Scientist: The target is L-threonylcarbamoyladenylate synthase from Thermoplasmata: MVKLDFYRAIDALKNGNIIVYPTDTLYGLGADIYNDDAVRKVFIIKNRSFDNPLSVAVSNIDEIDKIAFLNEKSRGLAEAFLPGGLTIILKKRNVISDVVTAGLNKVAVRIPDNKVALELLSRFGPLTATSANIHGKKTPFIIKDILMQFKKDDISEYLDIGKICGKPSTIVDASGENIKIVRLGVVSEKDILDAI

The starting nanobody, numbered sequentially along its chain, is: QVQLQESGGGLVQAGGSLRVSCAASGRTSDISIMAWFRQAPGKEREFLAAMFSDGGAYYGDSVRGRFTISRDYAKNSVDLQLDGLRPEDTAVYYCAARLYDSSSYFTPRKYYWGQGTQVTVSS

Computed backbone of the complex, before any changes:
């Protein structure tokens, strides 16, 4: 039986360090979104361009409302599909720094359908949500492969639940007047249109 | 449209310093990022530093600790202070700007580029 150490993961996050945590799609790199230095570490260890914004994971819909603006349509999407495989791009509130969003006035948010992720997010707060891979390299499905891809000190803690190989989330932009499907994933276009 | 004009390049001895400046004109209120890049002969263009609208900065690995990006609000310019210069810093230094974009969050963004300013570091 795998014993997950939420205390060590949360302690690492409080110290501005990076963790690996599970989601319903892939393992993600987690940093405190309110710590710009921690967010910069995510970009550095991934070799990710400064102008490629990160997604944010939260524990519930009320937490979305603290970092972004929900309207009737986007709230409907959130209620219908979250927790789950939908990422919603929303107009951001000023609490979200430009480092996270690469200078955009939007933020991509999700609520992962994973009990470990939800407990972590509920106990600590919002985290970065990006796949645990270096830019241009294969996305790992198990912690062993993540450990081999990253340098020893890049990641402080791992919440290991075995193999994760889920399909990508569907991405919608709900930051404007109209809903725009950016990428189709596990949530179909028909289901999105029916929910709005 | 945004127009960018770099200045402040020149010849400097190793260990020395230069300040390069990028003045923006046109749709400057729509700029979300001002950034500096460089390109040495025979090499790919390299990211150096970026300045976000909220005043945050981000630095590339090769120049972290040696270069400092700053904004001059009065001149509507973004400057890069180049300290501890080495011969391998010899390159054309380019200013770039990205506008706020109503397109997808994850879609690559178009940059406006300046003409560049030459920095030459002698040994």
């Amino acid at each position: 039986m795998v014993k997950l150490d939420f205390y060590r993961a949360i302690d690492a996050l409080k110290n501005g360090n990076i963790i690996v945590y599970p989601t319903d799609t892939l393992y993600g790199l987690g940093a405190d979104i309110y710590n710009d230095d921690a967010v910069r570490k995510v970009f550095i260890i991934k070799n990710r361009s400064f102008d490629n914004p990160l997604s944010v994971a939260v524990s519930n819909i009320d937490e979305i409302d603290k970092i972004a603006f929900l309207n009737e349509k986007s709230r409907g999407l959130a209620e219908a599909f979250l927790p789950g495989g939908l990422t919603i791009i929303l107009k951001k509130r000023n609490v979200i720094s430009d480092v996270v969003t690469a200078g955009l006035n939007k933020v991509a948010v999700r609520i992962p359908d994973n009990k470990v992720a939800l407990e972590l997010l509920s106990r600590f707060g919002p985290l970065t949500a990006t796949s645990a891979n270096i830019h241009g390299k294969k996305t790992p499905f198990i912690i062993k492969d993540i450990l081999m891809q990253f340098k020893k000190d890049d990641i402080s803690e791992y919440l290991d639940i075995g193999k994760i190989c889920g399909k990508p989330s569907t991405i919608v932009d709900a930051s404007g007047e109209n809903i725009k499907i950016v990428r189709l994933g596990v949530v179909s276009e028909k289901d999105i249109l029916d929910a709005i | 449209q945004v127009q960018l004009q770099e200045s402040g390049g020149g010849l400097v001895q190793a260990g020395g310093s230069l300040r390069v400046s990028c003045a923006a004109s046109g749709r400057t209120s729509d700029i979300s990022i001002m950034a500096w890049f460089r390109q040495a002969p025979g090499k790919e263009r390299e990211f150096l530093a970026a300045m976000f609208s909220d005043g945050g900065a981000y630095y590339g690995d090769s120049v972290r600790g040696r270069f400092t990006i700053s904004r001059d609000y009065a001149k509507n310019s973004v400057d890069l202070q180049l300290d501890g210069l080495r011969p391998e810093d010899t390159a054309v230094y380019y200013c770039a700007a990205r506008l706020y974009d109503s397109s997808s969050y994850f879609t690559p963004r178009k940059y406006y580029w300046g003409q560049g300013t030459q920095v030459t570091v002698s040994s």

Colleague: Every structure and outcome here is a computed prediction, not a laboratory measurement.

Scientist: In what direction, if any, would Y58W with Y105K move binding?

Colleague: Sharply downward, in the prediction, with no reliable pose. In the parent, Y58 in CDR2 rests against target R40, F43 and F50. Y105 in CDR3 lies among target P53, I89, L104, K106, V107 and A108 and hydrogen-bonds to L54's backbone. Lysine may suit that largely nonpolar pocket poorly, though the bulkier tryptophan could also matter.

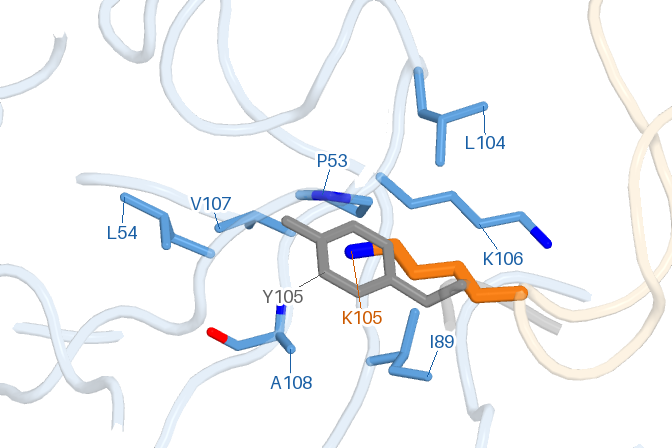
Y105K overlaid on the parent's pose near target P53, I89 and L104, with the old side chain gray, the new orange and target residues blue. These views use one predicted model apiece and draw its polar contacts as dashes; the discussion ignores those that don't recur across predictions.

Scientist: With S32Y and F52N, is binding tightened or loosened?

Colleague: Greatly loosened, by the look of the model, which finds no convincing pose. S32 in CDR1 only grazes target G103, but F52 in CDR2 covers target F50, D98, V99, A102 and G103. Asparagine probably cannot replace that broad ring, and the new tyrosine might add crowding.

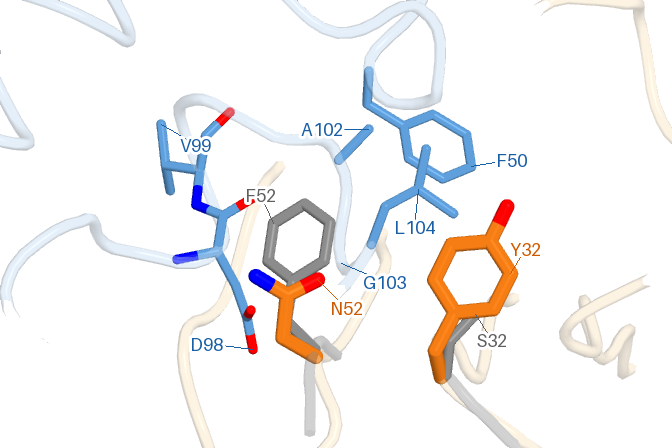
F52N and S32Y overlaid on the parent's pose near target F50, V99 and G103.

Scientist: How does the A57W, Y105P variant fare against the parent?

Colleague: It is predicted to fare far worse, without a dependable pose. The backbone of A57 in CDR2 hydrogen-bonds to target R40. Tryptophan adds considerable bulk there, while proline removes Y105's ring and constrains CDR3. Either could be responsible.

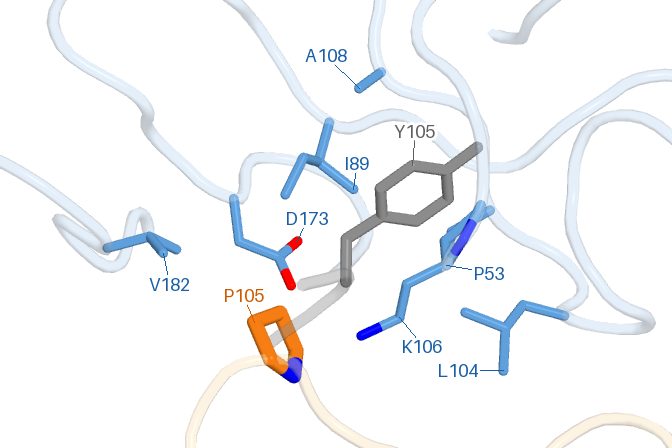
Y105P near target P53, I89 and L104.

Scientist: Do S32T and D54E make this binder stickier?

Colleague: No, much less sticky in the model, and the pose is uncertain. D54 in CDR2 hydrogen-bonds with target D98 through backbone groups, despite their shared negative charge. Longer glutamate might upset that arrangement, or branched threonine might fit awkwardly near target G103.

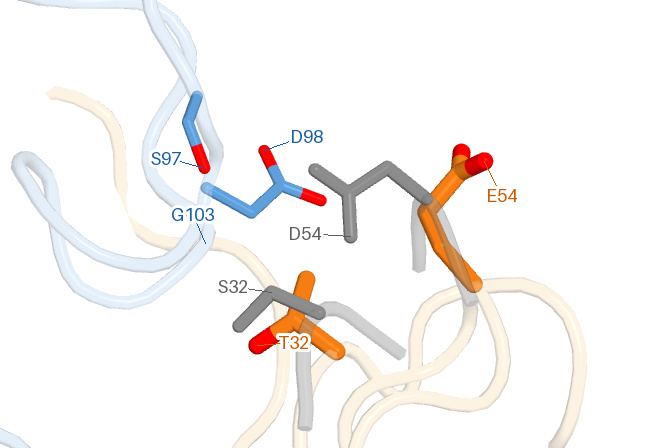
D54E and S32T near target S97, D98 and G103.

Scientist: If I introduce S103Y and F106K, does binding go down?

Colleague: Yes, predicted binding drops steeply, with no trustworthy pose. Both sit in CDR3: S103's backbone hydrogen-bonds to target K106, and the binder's F106 touches target A108 and I171. A charge against those nonpolar residues seems unfavorable, but the tyrosine may share the blame.

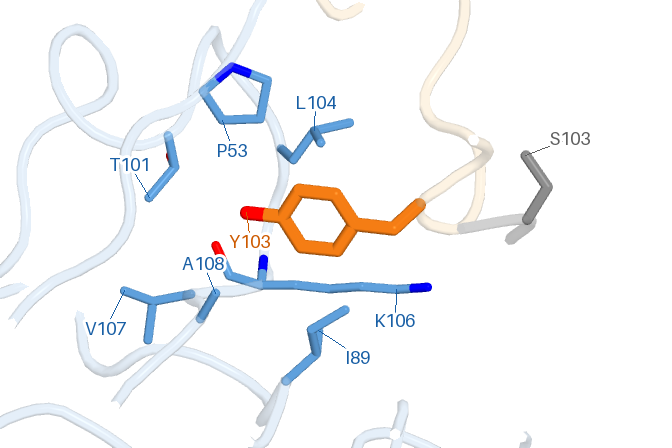
S103Y overlaid on the parent's pose near target L104 and K106.

Scientist: Which way would D54N with Y58L move binding?

Colleague: Far downward, the model suggests, leaving the pose unresolved. Asparagine removes the like charge beside target D98, which should help in principle, but it also changes the hydrogen-bonding groups. Leucine gives up the flat ring against target F43 and F50. Their effects cannot be separated.

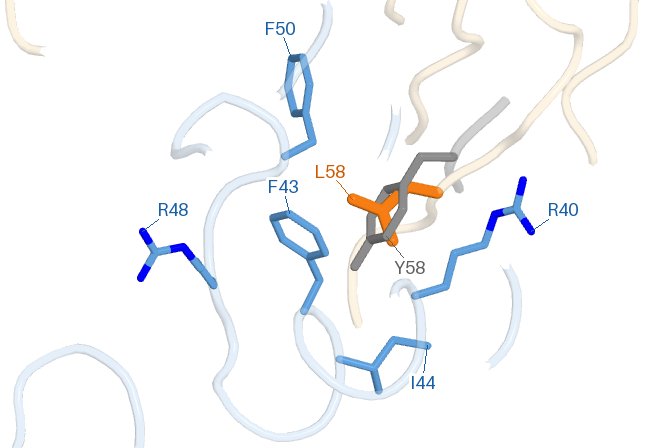
Y58L near target R40, F43 and F50.

Scientist: Does Y111F tighten or loosen binding?

Colleague: It loosens predicted binding severely, and no credible pose emerges. Y111 in CDR3 hydrogen-bonds to target D51. Phenylalanine keeps the ring and lacks only the hydroxyl, so that bond appears important.

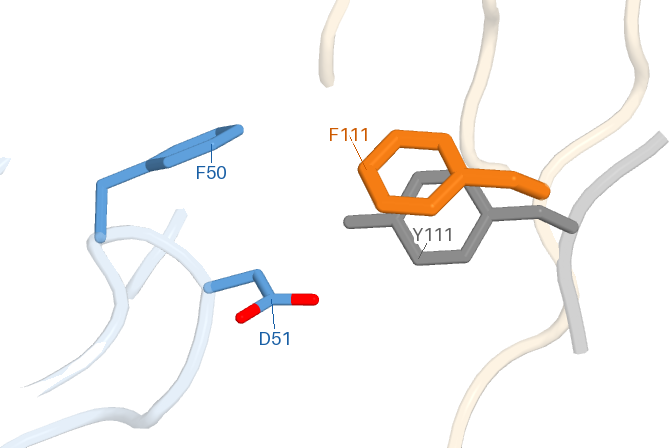
Y111F near target F50 and D51.

Scientist: How does Y58F with R98N compare with the parent?

Colleague: It fares far better in the prediction and becomes the parent. F58 keeps tyrosine's contacts with target R40, F43 and F50, so that hydroxyl seems dispensable. In CDR3, R98 bonded to the backbone of target A102, whereas N98 has no consistent partner. The binder's R109 now bonds to that backbone, and Y105 gains contact with target L54 and T101. The loop may settle better, though neither mutation can claim the credit alone.

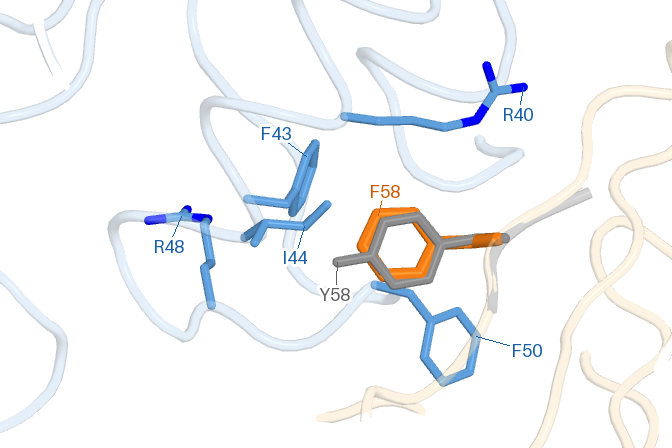
Y58F near target R40, F43 and F50.

Scientist: Does Y111E make the binder stickier?

Colleague: No, it is modelled as much less sticky, with no reliable pose. Glutamate replaces a hydrogen-bond donor with a negative charge beside the negative target D51. Like Y111F, this suggests that the aspartate needs a donor.

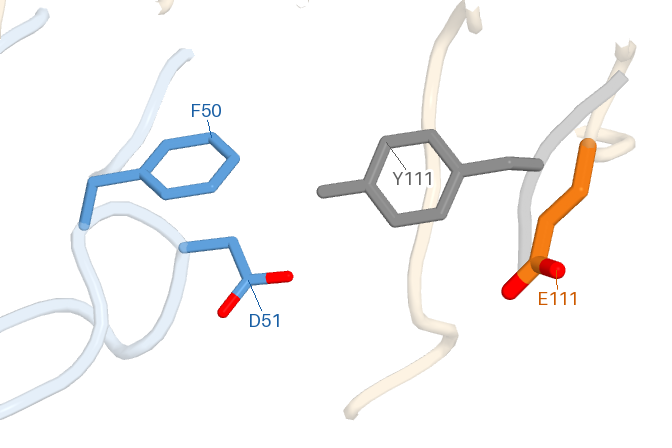
Y111E overlaid on the parent's pose near target F50 and D51.

Scientist: If I add S53N and F58Q, does binding drop?

Colleague: Yes, predicted binding falls a long way, and the nanobody docks differently. S53 in CDR2 hydrogen-bonded to target D98, while N53 holds no stable contact. Q58 leaves the phenylalanine's partners, bonding to the backbone of target G185 and V186 and touching S188. Those new contacts evidently don't compensate for the original fit.

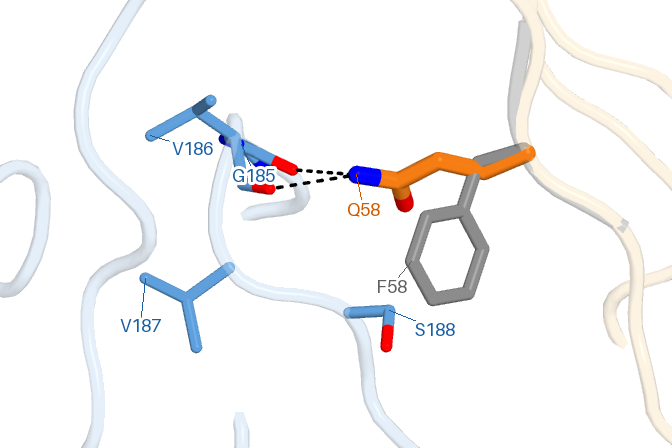
F58Q near target G185, V186 and S188, with the parent overlaid on the new pose.

Scientist: In what direction would A57T move binding?

Colleague: Upward, in the prediction, so it is carried forward. T57 makes the same backbone hydrogen bond to target R40 as alanine, and the contacts don't explain the gain. Threonine's branched side chain might steady the local backbone.

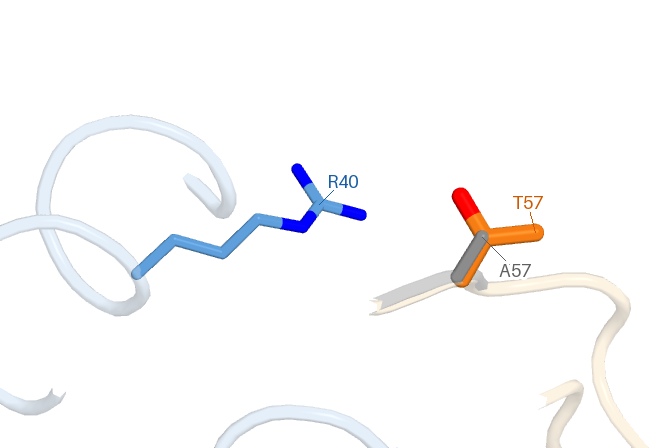
A57T beside target R40.

Scientist: With F58I, is binding tighter or looser?

Colleague: Much looser, by the model's account. Isoleucine still touches target R40 and F50 but loses F43, and a new contact between the binder's A35 and target F50 doesn't rescue it. Being nonpolar seems insufficient here; an aromatic ring's reach and flat face probably matter.

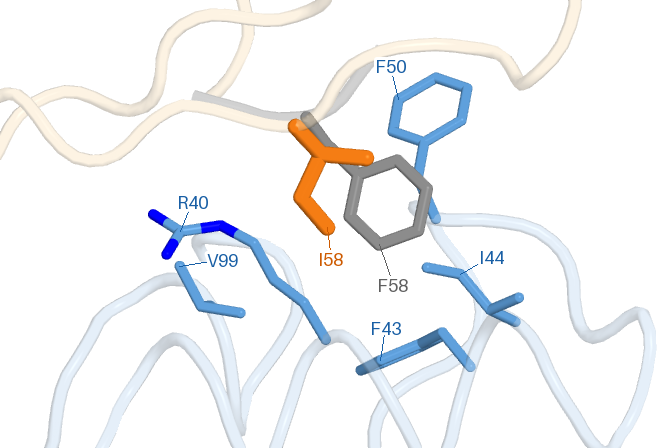
F58I near target R40, F43 and F50.

Scientist: How does the D54T, Y105E variant fare?

Colleague: Far worse, as computed. T54 still touches and hydrogen-bonds to target D98, but the backbone bonds disappear, as does S53's bond. E105 retains only target P53, I89 and L104, losing the rest of tyrosine's pocket and the L54 bond. Framework F37 also leaves target F50. Binder F58 and F106 gain target V99 and V182, respectively, apparently too little to offset the losses.

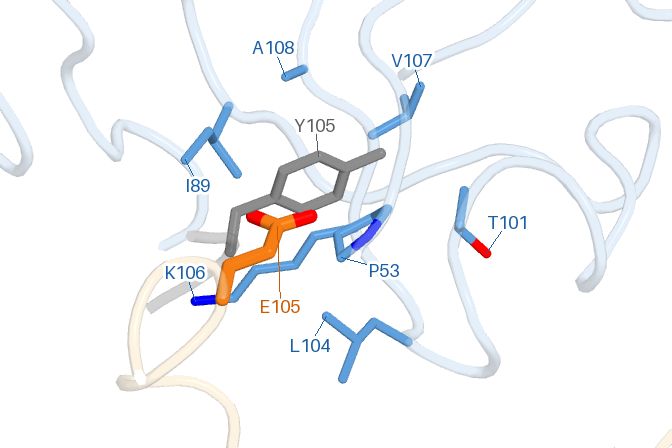
Y105E near target P53, I89 and L104.

Scientist: Do Y100Q and S102V make it stickier?

Colleague: Yes, it is predicted to be stickier, and this CDR3 pair enters the parent. Y100 rested on target L104 and N105. Q100 keeps both contacts and adds hydrogen bonds to the backbone of target G103 and N105, which suits an amide beside an exposed loop. S102 only brushed target K106, and V102 has no lasting contact. The binder's I33 also gains target A102. Glutamine is the plausible contributor, but it isn't tested alone.

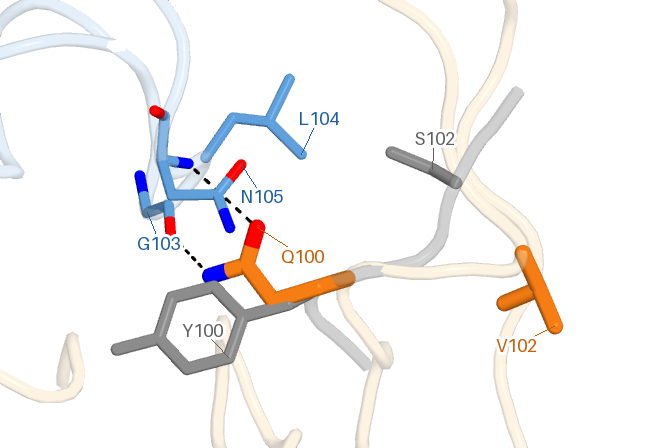
Y100Q and S102V near target G103, L104 and N105.

Scientist: If I introduce Q100R and Y105K, does binding go down?

Colleague: Yes, heavily in the prediction, and the pose moves. R100 merely skims target G103 and N105, without glutamine's bonds. K105 bonds to target S55 but gives up tyrosine's packing and its bonds to the L54 and A108 backbones. Binder I33 loses target A102, and binder F106 loses A108. Long, charged side chains seem poor substitutes, though both change together.

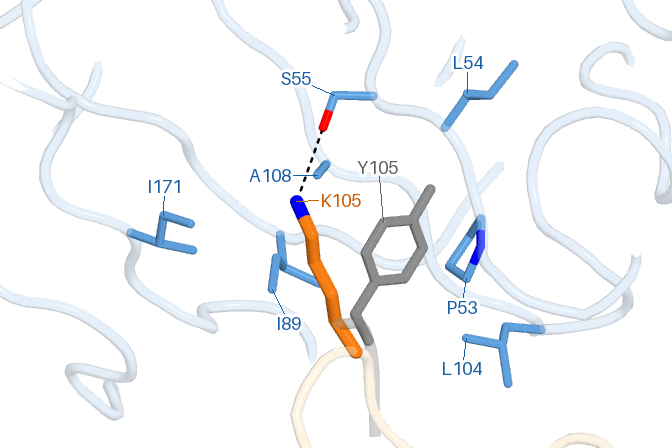
Y105K near target L54, S55 and A108.

Scientist: Where would F58S with Y111W take binding?

Colleague: Downward, according to the model. Serine loses target F43 and scarcely reaches R40 and F50, and S53's bond to target D98 goes too. W111 keeps a hydrogen bond to target D51, presumably through its ring NH, and packs against F50 and D51. The missing phenylalanine is the likelier cause, though the contacts don't explain why this costs less than F58I.

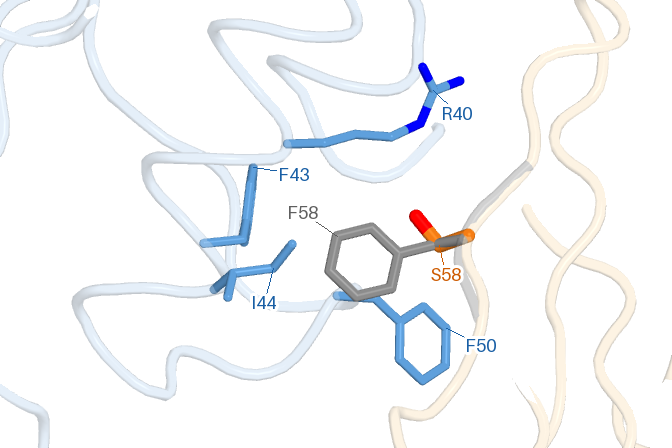
F58S near target R40, F43 and F50.

Scientist: Do S32N and Y105F tighten or loosen binding?

Colleague: They loosen it, in the prediction. N32 touches target G103 just as serine does. F105 keeps most of the pocket but loses contact with target L54 and the hydrogen bonds to the L54 and A108 backbones, while binder I33 loses target A102. Tyrosine's hydroxyl probably anchors the ring, although S32N may contribute.

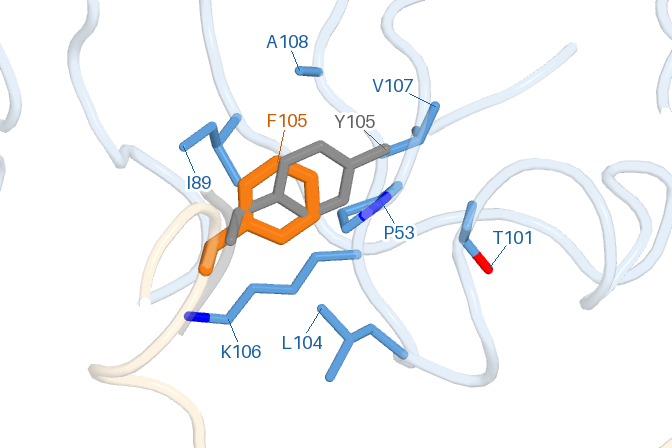
Y105F near target P53, I89 and A108.

Scientist: How does F58D with F106N fare against the parent?

Colleague: It is expected to fare worse. D58 keeps only target F50, with no salt bridge to R40. N106 touches target V182 instead of I89, A108 and I171. Each swaps a ring for a small polar group, plausibly leaving nonpolar surface uncovered.

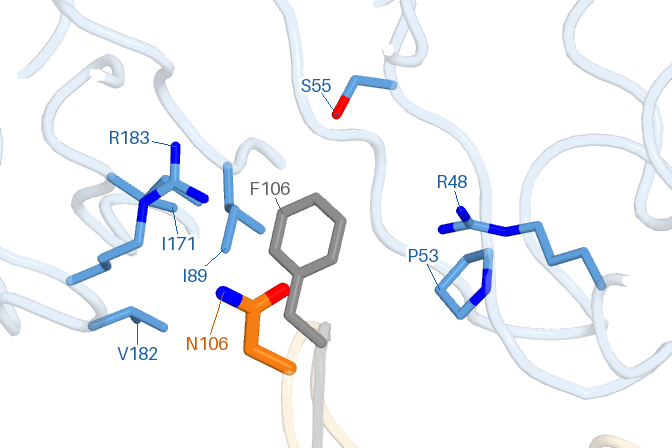
F106N near target I89, I171 and V182.

Scientist: Which design comes out best overall?

Colleague: The one carrying A57T, Y58F, R98N, Y100Q and S102V. It has a confidently modelled interface and is predicted to bind far better than the start: QVQLQESGGGLVQAGGSLRVSCAASGRTSDISIMAWFRQAPGKEREFLAAMFSDGGTFYGDSVRGRFTISRDYAKNSVDLQLDGLRPEDTAVYYCAANLQDVSSYFTPRKYYWGQGTQVTVSS

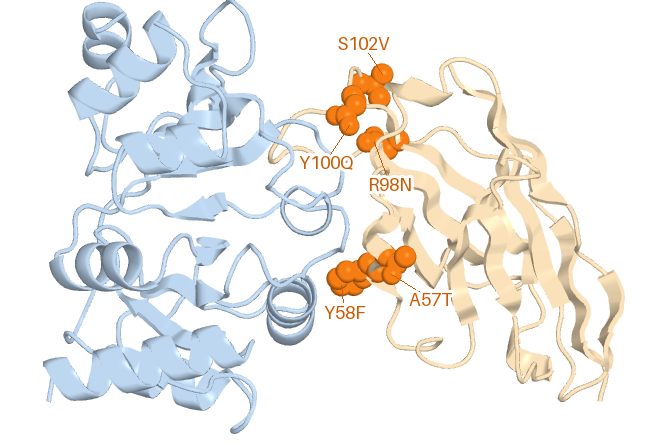
The final complex, with the target pale blue, the binder pale orange and side chains that differ from the start as orange spheres.

Scientist: What does this target want from a binder?

Colleague: The predictions favor aromatic rings on its nonpolar patches. Binder F52 and F58 surround target F50, together with I33, A50 and framework F37 and F47. Binder Y105 fills the pocket around target P53, I89 and L104, with backbone bonds to L54 and A108, and binder F106 covers the neighboring I171.

Around those rings, they favor well-placed hydrogen bonds: a donor such as Y111 for target D51, S53 and D54 for target D98, and Q100 and R109 for the backbone of the target's A102 to N105 loop. Threonine is preferred to alanine at binder position 57, beside target R40.

They disfavor losing the ring at binder position 58 or the donor at 111. Variants that replace F52, D54, Y105 or F106 also fare worse, including every one with a charge at 105 or 106, though those mutations always come paired with another.